# Reading a nanobody interface on a PRC-barrel protein

The target was a PRC-barrel domain containing protein from an unclassified Jatrophihabitans, possibly just one domain of it.

Target sequence: MDAADLTCELIGRDVLDAAGQRLGRVDSLYRDFDTPDLAFAAVAMIRRGWRRLVFVPLAGATLGEASVMLRCGALLARRAPQVRPGCGLPVEREADLYRHYDIAYRPRERGAARLLTVGQGKHRR

Starting nanobody (VHH): QVQLQESGGGLVQAGGSLRLSCAAAGRTASLYRAGWFRQAPGKEREFVGTMNLRSGSTYYADSVKGRFIISRDNAKNTVYLQMNSLKPEDTAVYYCAASSSVTFGESDYQYWGQGTQVTVSS

This is the structural model for those sequences.
């Protein structure tokens, strides 16, 4: 599948914002339930001395030789919902993530997650 | 800069087949994705299908699944759209598009051809 192919290419790459500022490395990839296209990456960063995963949108992102360049800016990305490494985004935080990036959010039935993991690197807990 | 040129359009009877080509010229090494779109008179342009140029993986709109096949010839820098079992509803101007984007929304494509007319008669 196209998403599995992208896992091999994207996991571990440096992530740059729209202006070329480095944010971190791709830790894991997510699609929205309603599309086979990628929706978000979780980007590994150091925040105030601690490792964190910060979610960023992948719409329109481009590949460089050793990087992926986002369409969004670093300030917006750094304020996005974050989790500890080895954790996924809890379903109750999905609406906040979508709202942060002005993406329409429709909850799934029975509290099911809308973001589905497509690929992830080897994690440390 | 990349230039795209579609060819192969024309008139065909319903149930027939037609093969479109999209030749790319210029700095094509950074291209990651090619796609096909179409626009019928009086309608918005709609997605037809896309190919990851690194892996060859494809994805199609529901309206064309099983009838249309995207393929490529890397030596010629050309992507094809094989259209089978054509219906009058497939009548449109067909556009090829390409990008360096990892996603395939319509706004993610950077380069567009001029379009080629496909007309499917009853």
């Amino acid at each position: 599948m196209d998403a599995a192919d992208l896992t091999c290419e994207l996991i571990g790459r440096d992530v740059l914002d729209a202006a070329g500022q480095r944010l971190g490395r791709v830790d894991s990839l997510y699609r929205d339930f309603d599309t086979p296209d990628l929706a978000f990456a979780a980007v590994a960063m150091i925040r105030r001395g601690w490792r964190r995963l910060v979610f960023v949108p992948l719409a329109g992102a481009t590949l460089g030789e050793a990087s992926v360049m986002l369409r969004c800016g670093a300030l917006l990305a750094r304020r996005a919902p974050q989790v500890r490494p080895g954790c996924g985004l809890p379903v109750e935080r999905e609406a906040d993530l979508y709202r942060h990036y002005d993406i329409a959010y429709r909850p799934r039935e029975r509290g099911a997650a809308r973001l589905l993991t497509v690929g992830q690197g080897k994690h440390r807990r | 800069q990349v230039q795209l040129q579609e060819s192969g359009g024309g008139l065909v009877q319903a149930g027939g087949s037609l093969r479109l080509s999209c030749a790319a010229a210029g700095r094509t090494a950074s291209l990651y994705r090619a796609g096909w779109f179409r626009q019928a008179p009086g309608k918005e342009r709609e997605f037809v299908g896309t190919m990851n140029l690194r892996s060859g993986s494809t994805y199609y709109a529901d309206s064309v699944k099983g009838r249309f096949i995207i393929s490529r010839d890397n030596a010629k820098n050309t992507v094809y759209l094989q259209m089978n079992s054509l219906k009058p509803e497939d009548t449109a101007v067909y556009y090829c598009a390409a990008s360096s984007s990892v996603t395939f929304g319509e706004s993610d494509y950077q380069y567009w051809g001029q379009g080629t007319q496909v007309t499917v008669s009853s």

Numbering runs sequentially along each chain, not by an antibody scheme. The structures were computed, and every effect on binding reflects a calculated interface score rather than an experiment.

The nanobody initially sat across an acidic helical face and neighbouring loops. Its Arg33 (CDR1) and Arg54 (CDR2) formed salt bridges with target Asp2 and Glu9, respectively, while its Asn52, Ser55 and Ser57 hydrogen-bonded to target Asp2 or Asp5. Binder Tyr32 lay against target Leu6 and Leu63, and CDR3 ran between target Asp37 and the loop from Leu58 to Leu63.

Each trial mutated the nanobody and was compared with the incumbent, the best design up to that point.

## Trial 1: V102I + G105K + D108F

All three positions lay in CDR3. Val102 touched target Leu6, Ala61 and Leu63, and Gly105 grazed target Asp37. Asp108 hydrogen-bonded to the backbone of target Gly60 but sat near the like charge of Asp37.

The variant was superior by the score and became the incumbent, carrying all three mutations forward. Ile102 reached target Leu10 in place of Leu6 and kept a backbone hydrogen bond with Ala61. Phe108 lay on target Ala59, Gly60 and Arg71, while Lys105 only brushed Asp37. Added nonpolar contact and relief of repulsion probably helped, though the credit cannot be divided.

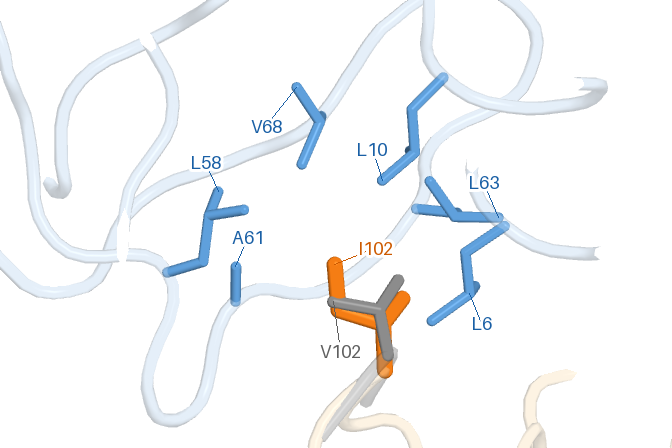
V102I is shown near Leu6, Leu10, Ala61 and Leu63, with the old side chain gray, the new one orange and target residues blue. Only one of the repeated predictions is pictured each time, with dashes for its possible hydrogen bonds; the description keeps to bonds found in a majority of the models.

## Trial 2: R33Y + Y109F

Arg33 supplied the salt bridge to target Asp2, whereas Tyr109 in CDR3 had no lasting contact.

By the score, the pair was far inferior. Tyr33 hydrogen-bonded to target Asp37 instead, and Phe109 stayed clear of the target. Binder Asn52 and Ser55 lost their hydrogen bonds to the helix, suggesting that the arginine had helped organize this polar cluster.

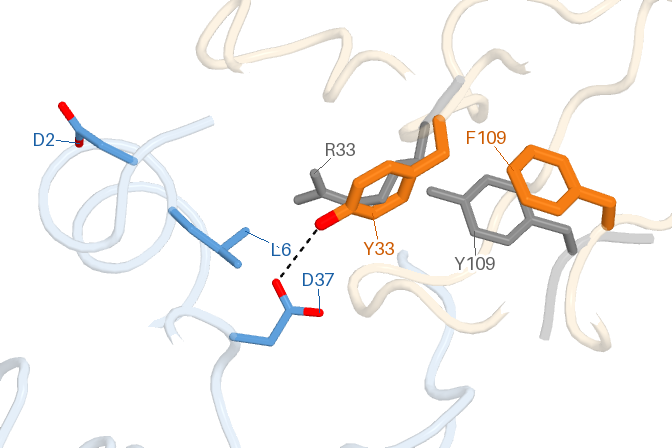
R33Y and Y109F are shown with target Asp2, Leu6 and Asp37.

## Trial 3: S30G + N52R

Ser30 in CDR1 had no regular partner, and Asn52 hydrogen-bonded to target Asp2.

The result was inferior by the score. Gly30 remained unengaged, while Arg52 formed salt bridges with target Asp5 and Glu9 and touched Leu6. Those gains may have been offset by the missing Asp2 bond and reduced packing from binder Ser55 and Ser57. Glycine could also have loosened CDR1.

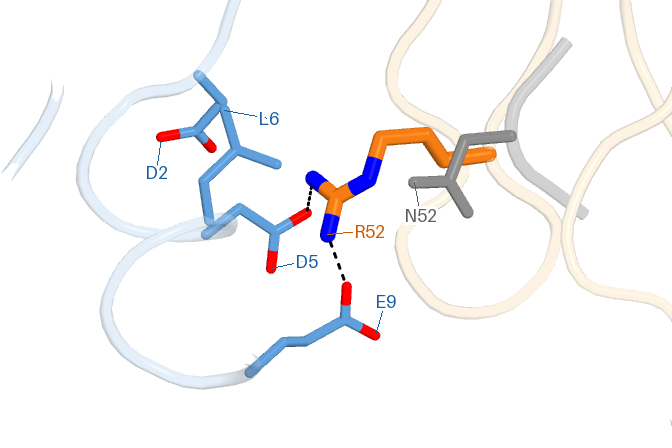
N52R is shown with target Asp2, Asp5, Leu6 and Glu9.

## Trial 4: S57H + I102Y

Ser57 touched target Asp2 and hydrogen-bonded to Asp5. Ile102 nestled among target Leu10, Ala61 and Leu63.

The score rated this variant far inferior, and its placement on the target was too uncertain to assign contacts. Both mutations put rings where smaller side chains had fitted, so crowding was a plausible cause.

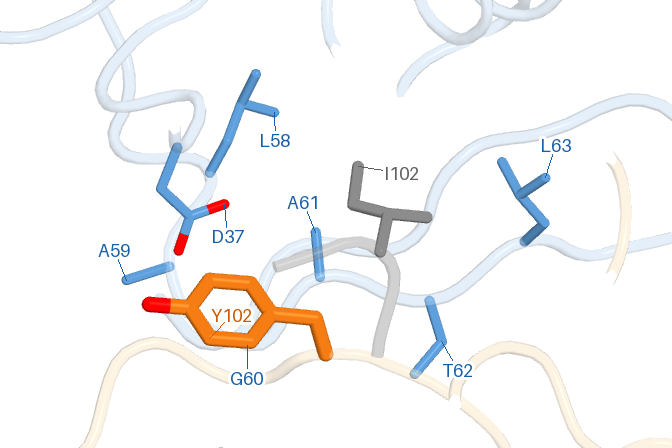
I102Y, laid onto the incumbent's pose, is shown with target Leu58, Ala61 and Leu63.

## Trial 5: Y32F + N52T + T103L

Tyr32 touched target Leu6 and Leu63 and hydrogen-bonded to Glu9, while Asn52 bonded to target Asp2. Thr103 contacted target Asp37 and Ala59 and bonded to the Gly60 backbone.

This combination proved far inferior by the score. Phe32 still touched its three partners, Thr52 merely grazed target Met1, and Leu103 met target Asp37, Leu38 and Leu58. All three hydrogen bonds disappeared, along with binder Arg33's salt bridge. Nonpolar packing apparently could not compensate.

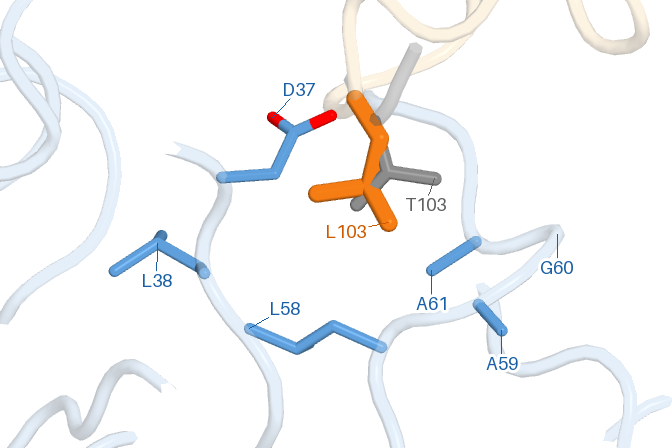
T103L is shown with target Asp37, Leu38, Leu58 and Gly60.

## Trial 6: T103R + K105R

Thr103 sat between target Asp37 and Ala59, bonded to the Gly60 backbone. Lys105 only skimmed Asp37.

The double arginine variant was far inferior by the score, with no reliable binding mode. Despite the nearby acid, arginine may have been too long for the threonine's place, although the two mutations were not separated.

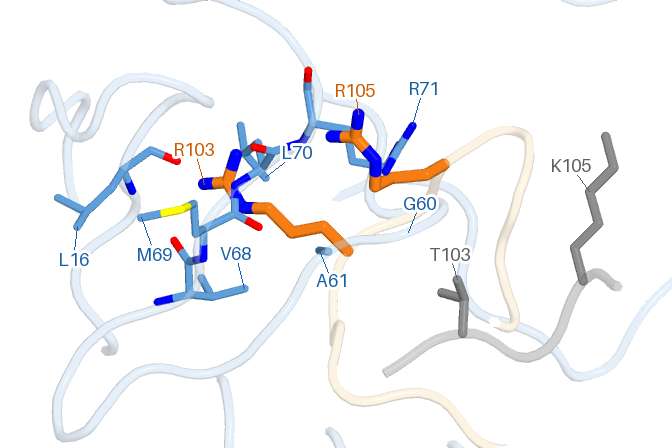
T103R and K105R, laid onto the incumbent's pose, are shown with target Gly60, Ala61, Val68 and Arg71.

## Trial 7: R33Y + K105R + F108Y

Arg33 paired with target Asp2, Lys105 brushed target Asp37, and Phe108 covered target Ala59, Gly60 and Arg71.

On the score, this set was far inferior. Tyr108 preserved the ring's contacts, but Arg105 only grazed target Thr35 and Asp37, and Tyr33 scarcely reached target Leu6. As in trial 2, binder Asn52 and Ser55 lost their hydrogen bonds, making the removal of Arg33 the leading suspect.

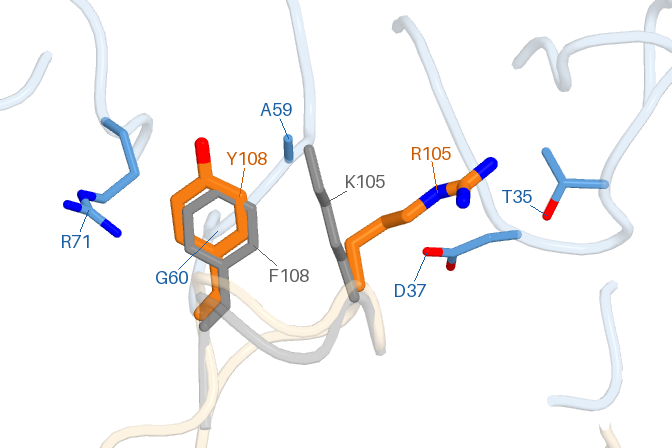
F108Y and K105R are shown with target Thr35, Asp37, Ala59, Gly60 and Arg71.

## Trial 8: R33E + T58V + S101D

Arg33 neutralized target Asp2, Thr58 in CDR2 lightly touched target Met1, and Ser101 rested on target Gly60.

The score placed the variant far below the incumbent, and no dependable pose emerged. Glu33 would have faced an acid with another acid, and Asp101 would have pressed a charge against the target's loop. Either could have disrupted docking.

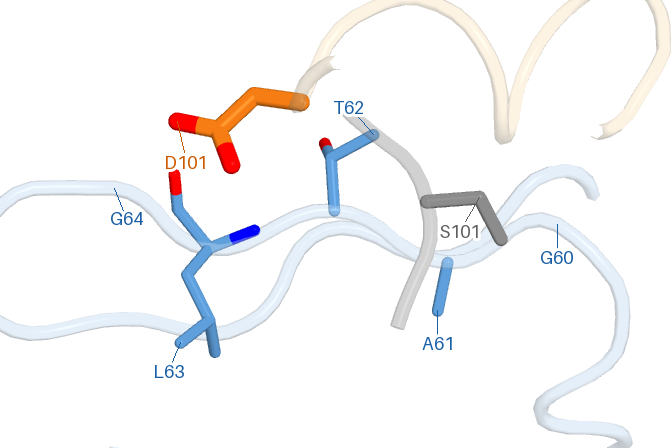
S101D, laid onto the incumbent's pose, is shown with the target loop from Gly60 to Gly64.

## Trial 9: S55G + Y59M + I102V

Ser55 touched and hydrogen-bonded to target Asp5, and Tyr59 leaned on target Pro36. Ile102 contacted target Leu10, Ala61 and Leu63.

These mutations were inferior by the score. Gly55 hardly reached Asp5, although binder Ser57 gained a backbone bond to it. Met59 retained Pro36, while the restored Val102 lost Leu10. Trimming two side chains probably left a less complete fit.

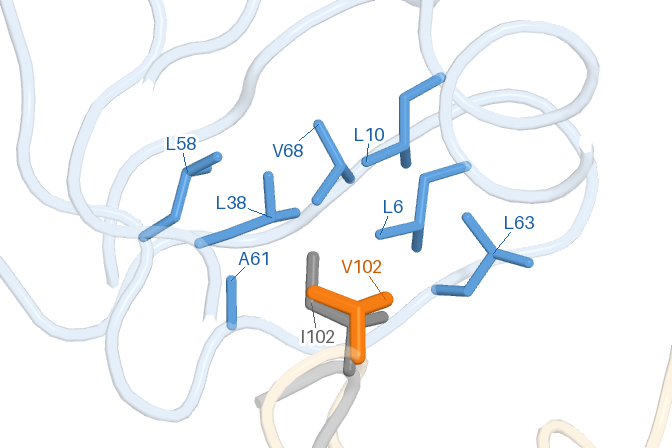
I102V is shown with target Leu6, Leu10, Ala61 and Leu63.

## Trial 10: R33Y + F108L

Arg33 held target Asp2, and Phe108 spanned target Ala59, Gly60 and Arg71.

The outcome was far inferior by the score. Tyr33 found no stable partner, Leu108 kept only Gly60, and binder Asn52 again lost its bond to Asp2. The smaller footprint may have hurt, but every variant with R33Y fared poorly, so the cost of leucine remained uncertain.

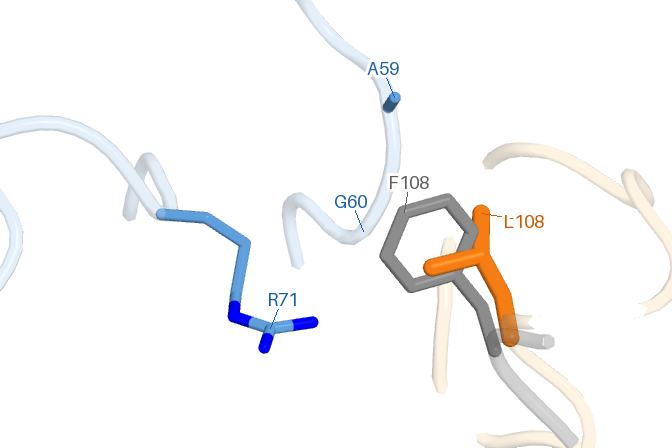
F108L is shown with target Ala59, Gly60 and Arg71.

## Trial 11: I102L + F104L + K105Q

Ile102 sat against target Leu10, Ala61 and Leu63. Phe104 touched target Pro36 and Asp37 and made a backbone hydrogen bond to the latter, which Lys105 also grazed.

By the score, the variant was far inferior. Yet both leucines kept their predecessors' partners, and Gln105 added a backbone bond to Asp37. Farther away, binder Asn52 and Ser57 lost contacts with target Asp2. The local contacts did not explain so large a drop.

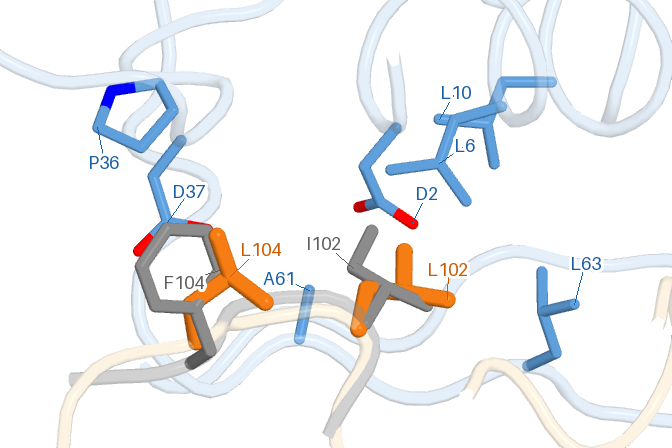
I102L and F104L are shown with target Leu10, Pro36, Asp37, Ala61 and Leu63.

## Trial 12: K105N + F108P

Lys105 lay at the fringe of target Asp37, and Phe108 rested across target Ala59, Gly60 and Arg71.

This pair was far inferior by the score and could not be placed with confidence. Proline removes the aromatic surface and restricts the backbone, so it may have reshaped CDR3. Losing the positive charge near Asp37 could also have contributed.

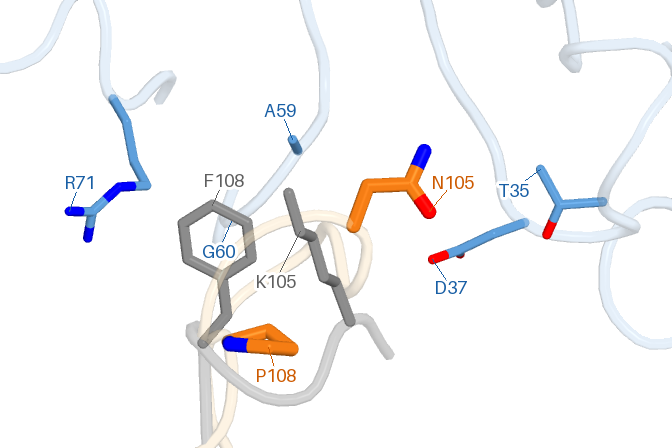
F108P and K105N, laid onto the incumbent's pose, are shown with target Asp37, Ala59, Gly60 and Arg71.

## Trial 13: R33T + F104Y

Arg33 bridged to target Asp2, while Phe104 lay against target Pro36 and Asp37.

The score judged the variant far inferior, and the modelled complex was unreliable. Threonine is too short and uncharged to replace the arginine, which offered a likely explanation. The effect of the added hydroxyl on Tyr104 could not be distinguished.

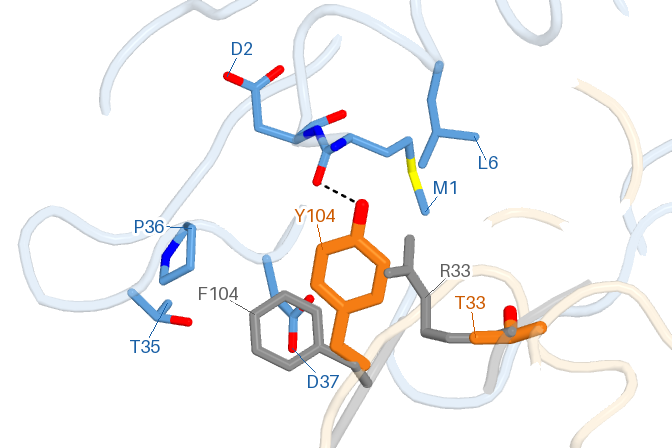
F104Y and R33T are shown with target Asp2, Pro36 and Asp37.

## Trial 14: Y32F + F104H

Tyr32 combined packing on target Leu6 and Leu63 with a hydrogen bond to Glu9. Phe104 covered target Pro36 and Asp37.

Far inferior by the score, this variant was also set aside. Phe32 kept the leucines but lost Glu9, and His104 gained a hydrogen bond to Asp37 but lost Pro36. Binder Thr103 also slipped off target Ala59. The new polar bond seemed a poor trade for these losses.

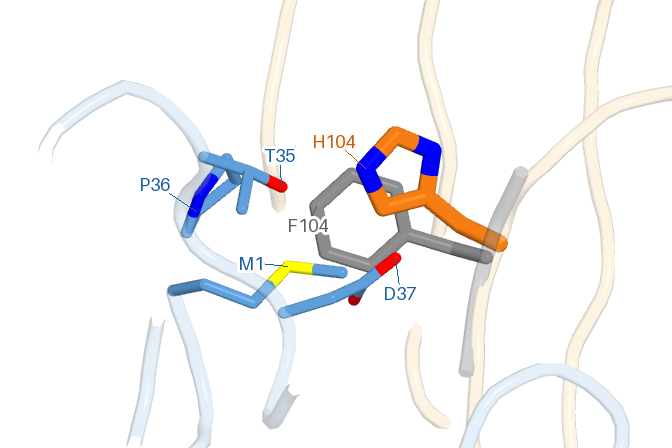
F104H is shown with target Thr35, Pro36 and Asp37.

## Trial 15: Y32I + S101V

Tyr32 reached target Leu6, Glu9 and Leu63, and Ser101 touched target Gly60.

The two mutations were far inferior by the score. Ile32 kept only Leu63, while Val101 stayed on Gly60. CDR3 gained contacts, including a backbone bond from Ser100 to target Leu63, but binder Asn52 and Ser57 lost their hold on target Asp2. Without the tyrosine, the nanobody may have settled less well on the helix.

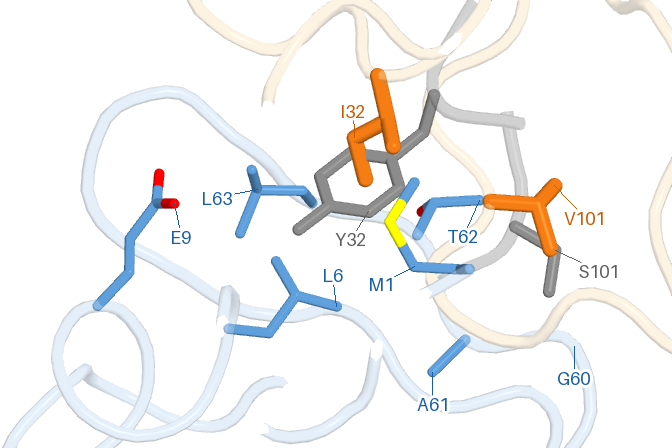
Y32I and S101V are shown with target Leu6, Glu9, Gly60 and Leu63.

## Trial 16: Y59F + F104T + F108M

Tyr59 and Phe104 both touched target Pro36, with Phe104 also meeting Asp37. Phe108 lay over target Ala59, Gly60 and Arg71.

The score found this set far inferior, and no trustworthy arrangement was obtained. Removing two aromatic rings from CDR3 plausibly weakened its packing against both target loops, though Y59F could have played a part.

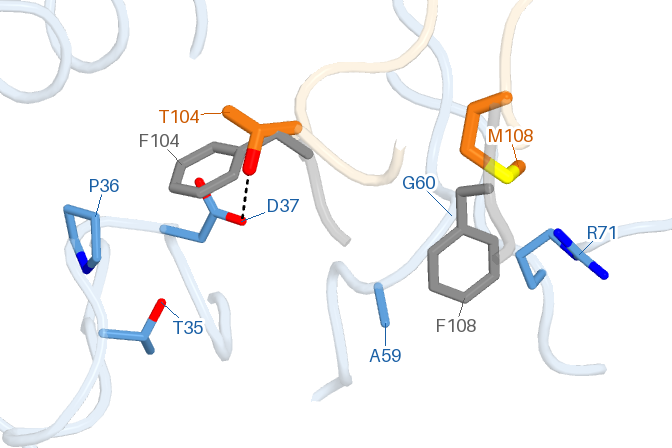
F104T and F108M are shown with target Pro36, Asp37, Ala59, Gly60 and Arg71.

## Trial 17: S100E + Y109F

Ser100 in CDR3 lightly brushed target Ala61, Thr62 and Leu63, while Tyr109 had no persistent contact.

The pair was superior by the score, and both mutations entered the incumbent. Glu100 only grazed Ala61 and Thr62, and Phe109 stayed away from the target. These contacts did not explain the gain, which may have arisen indirectly through CDR3's shape.

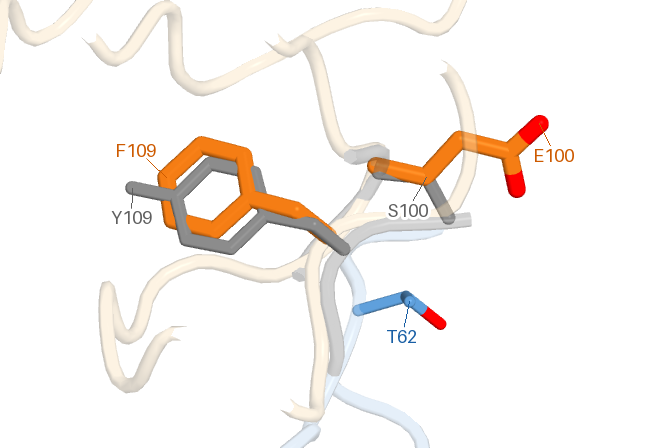
S100E and Y109F are shown with target Thr62.

## What the predictions favor

The best design came from trial 17 and combined S100E + V102I + G105K + D108F + Y109F. It was far superior to the start by the score, with a confidently predicted interface.

Final sequence: QVQLQESGGGLVQAGGSLRLSCAAAGRTASLYRAGWFRQAPGKEREFVGTMNLRSGSTYYADSVKGRFIISRDNAKNTVYLQMNSLKPEDTAVYYCAASESITFKESFFQYWGQGTQVTVSS

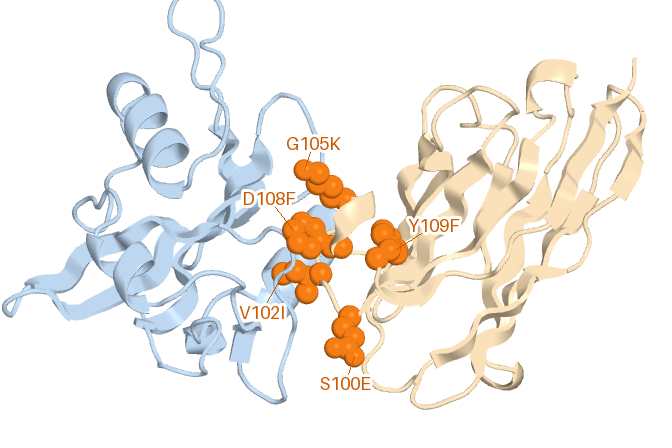
The whole final complex is shown with the target pale blue, the binder pale orange and side chains that differ from the start as orange spheres.

Against the target's acidic helix, the predictions favor positive charges supported by small hydrogen-bonding side chains. Binder Arg33 and Asn52 served Asp2, Ser55 and Ser57 served Asp5, and Arg54 served Glu9. Binder Tyr32 covered target Leu6 and Leu63, although its bond to Glu9 was absent from the final model.

Against the target's loops, they favor a closely fitted CDR3. This meant small polar residues at binder positions 101 and 103, bonding to the Ala61 and Gly60 backbone, and isoleucine at 102, reaching Leu10 and Leu63. Phenylalanines suited position 104, beside target Asp37, and position 108, over target Ala59, Gly60 and Arg71. Binder Tyr59 covered target Pro36.

Because mutations always came in groups, these preferences remain inferences. The predictions argue against replacing Arg33, placing acids close to target Asp2 or Asp37, crowding binder positions 102 and 103, or giving up the CDR3 phenylalanines. New contacts seldom paid when the existing bonds to Asp2 were lost.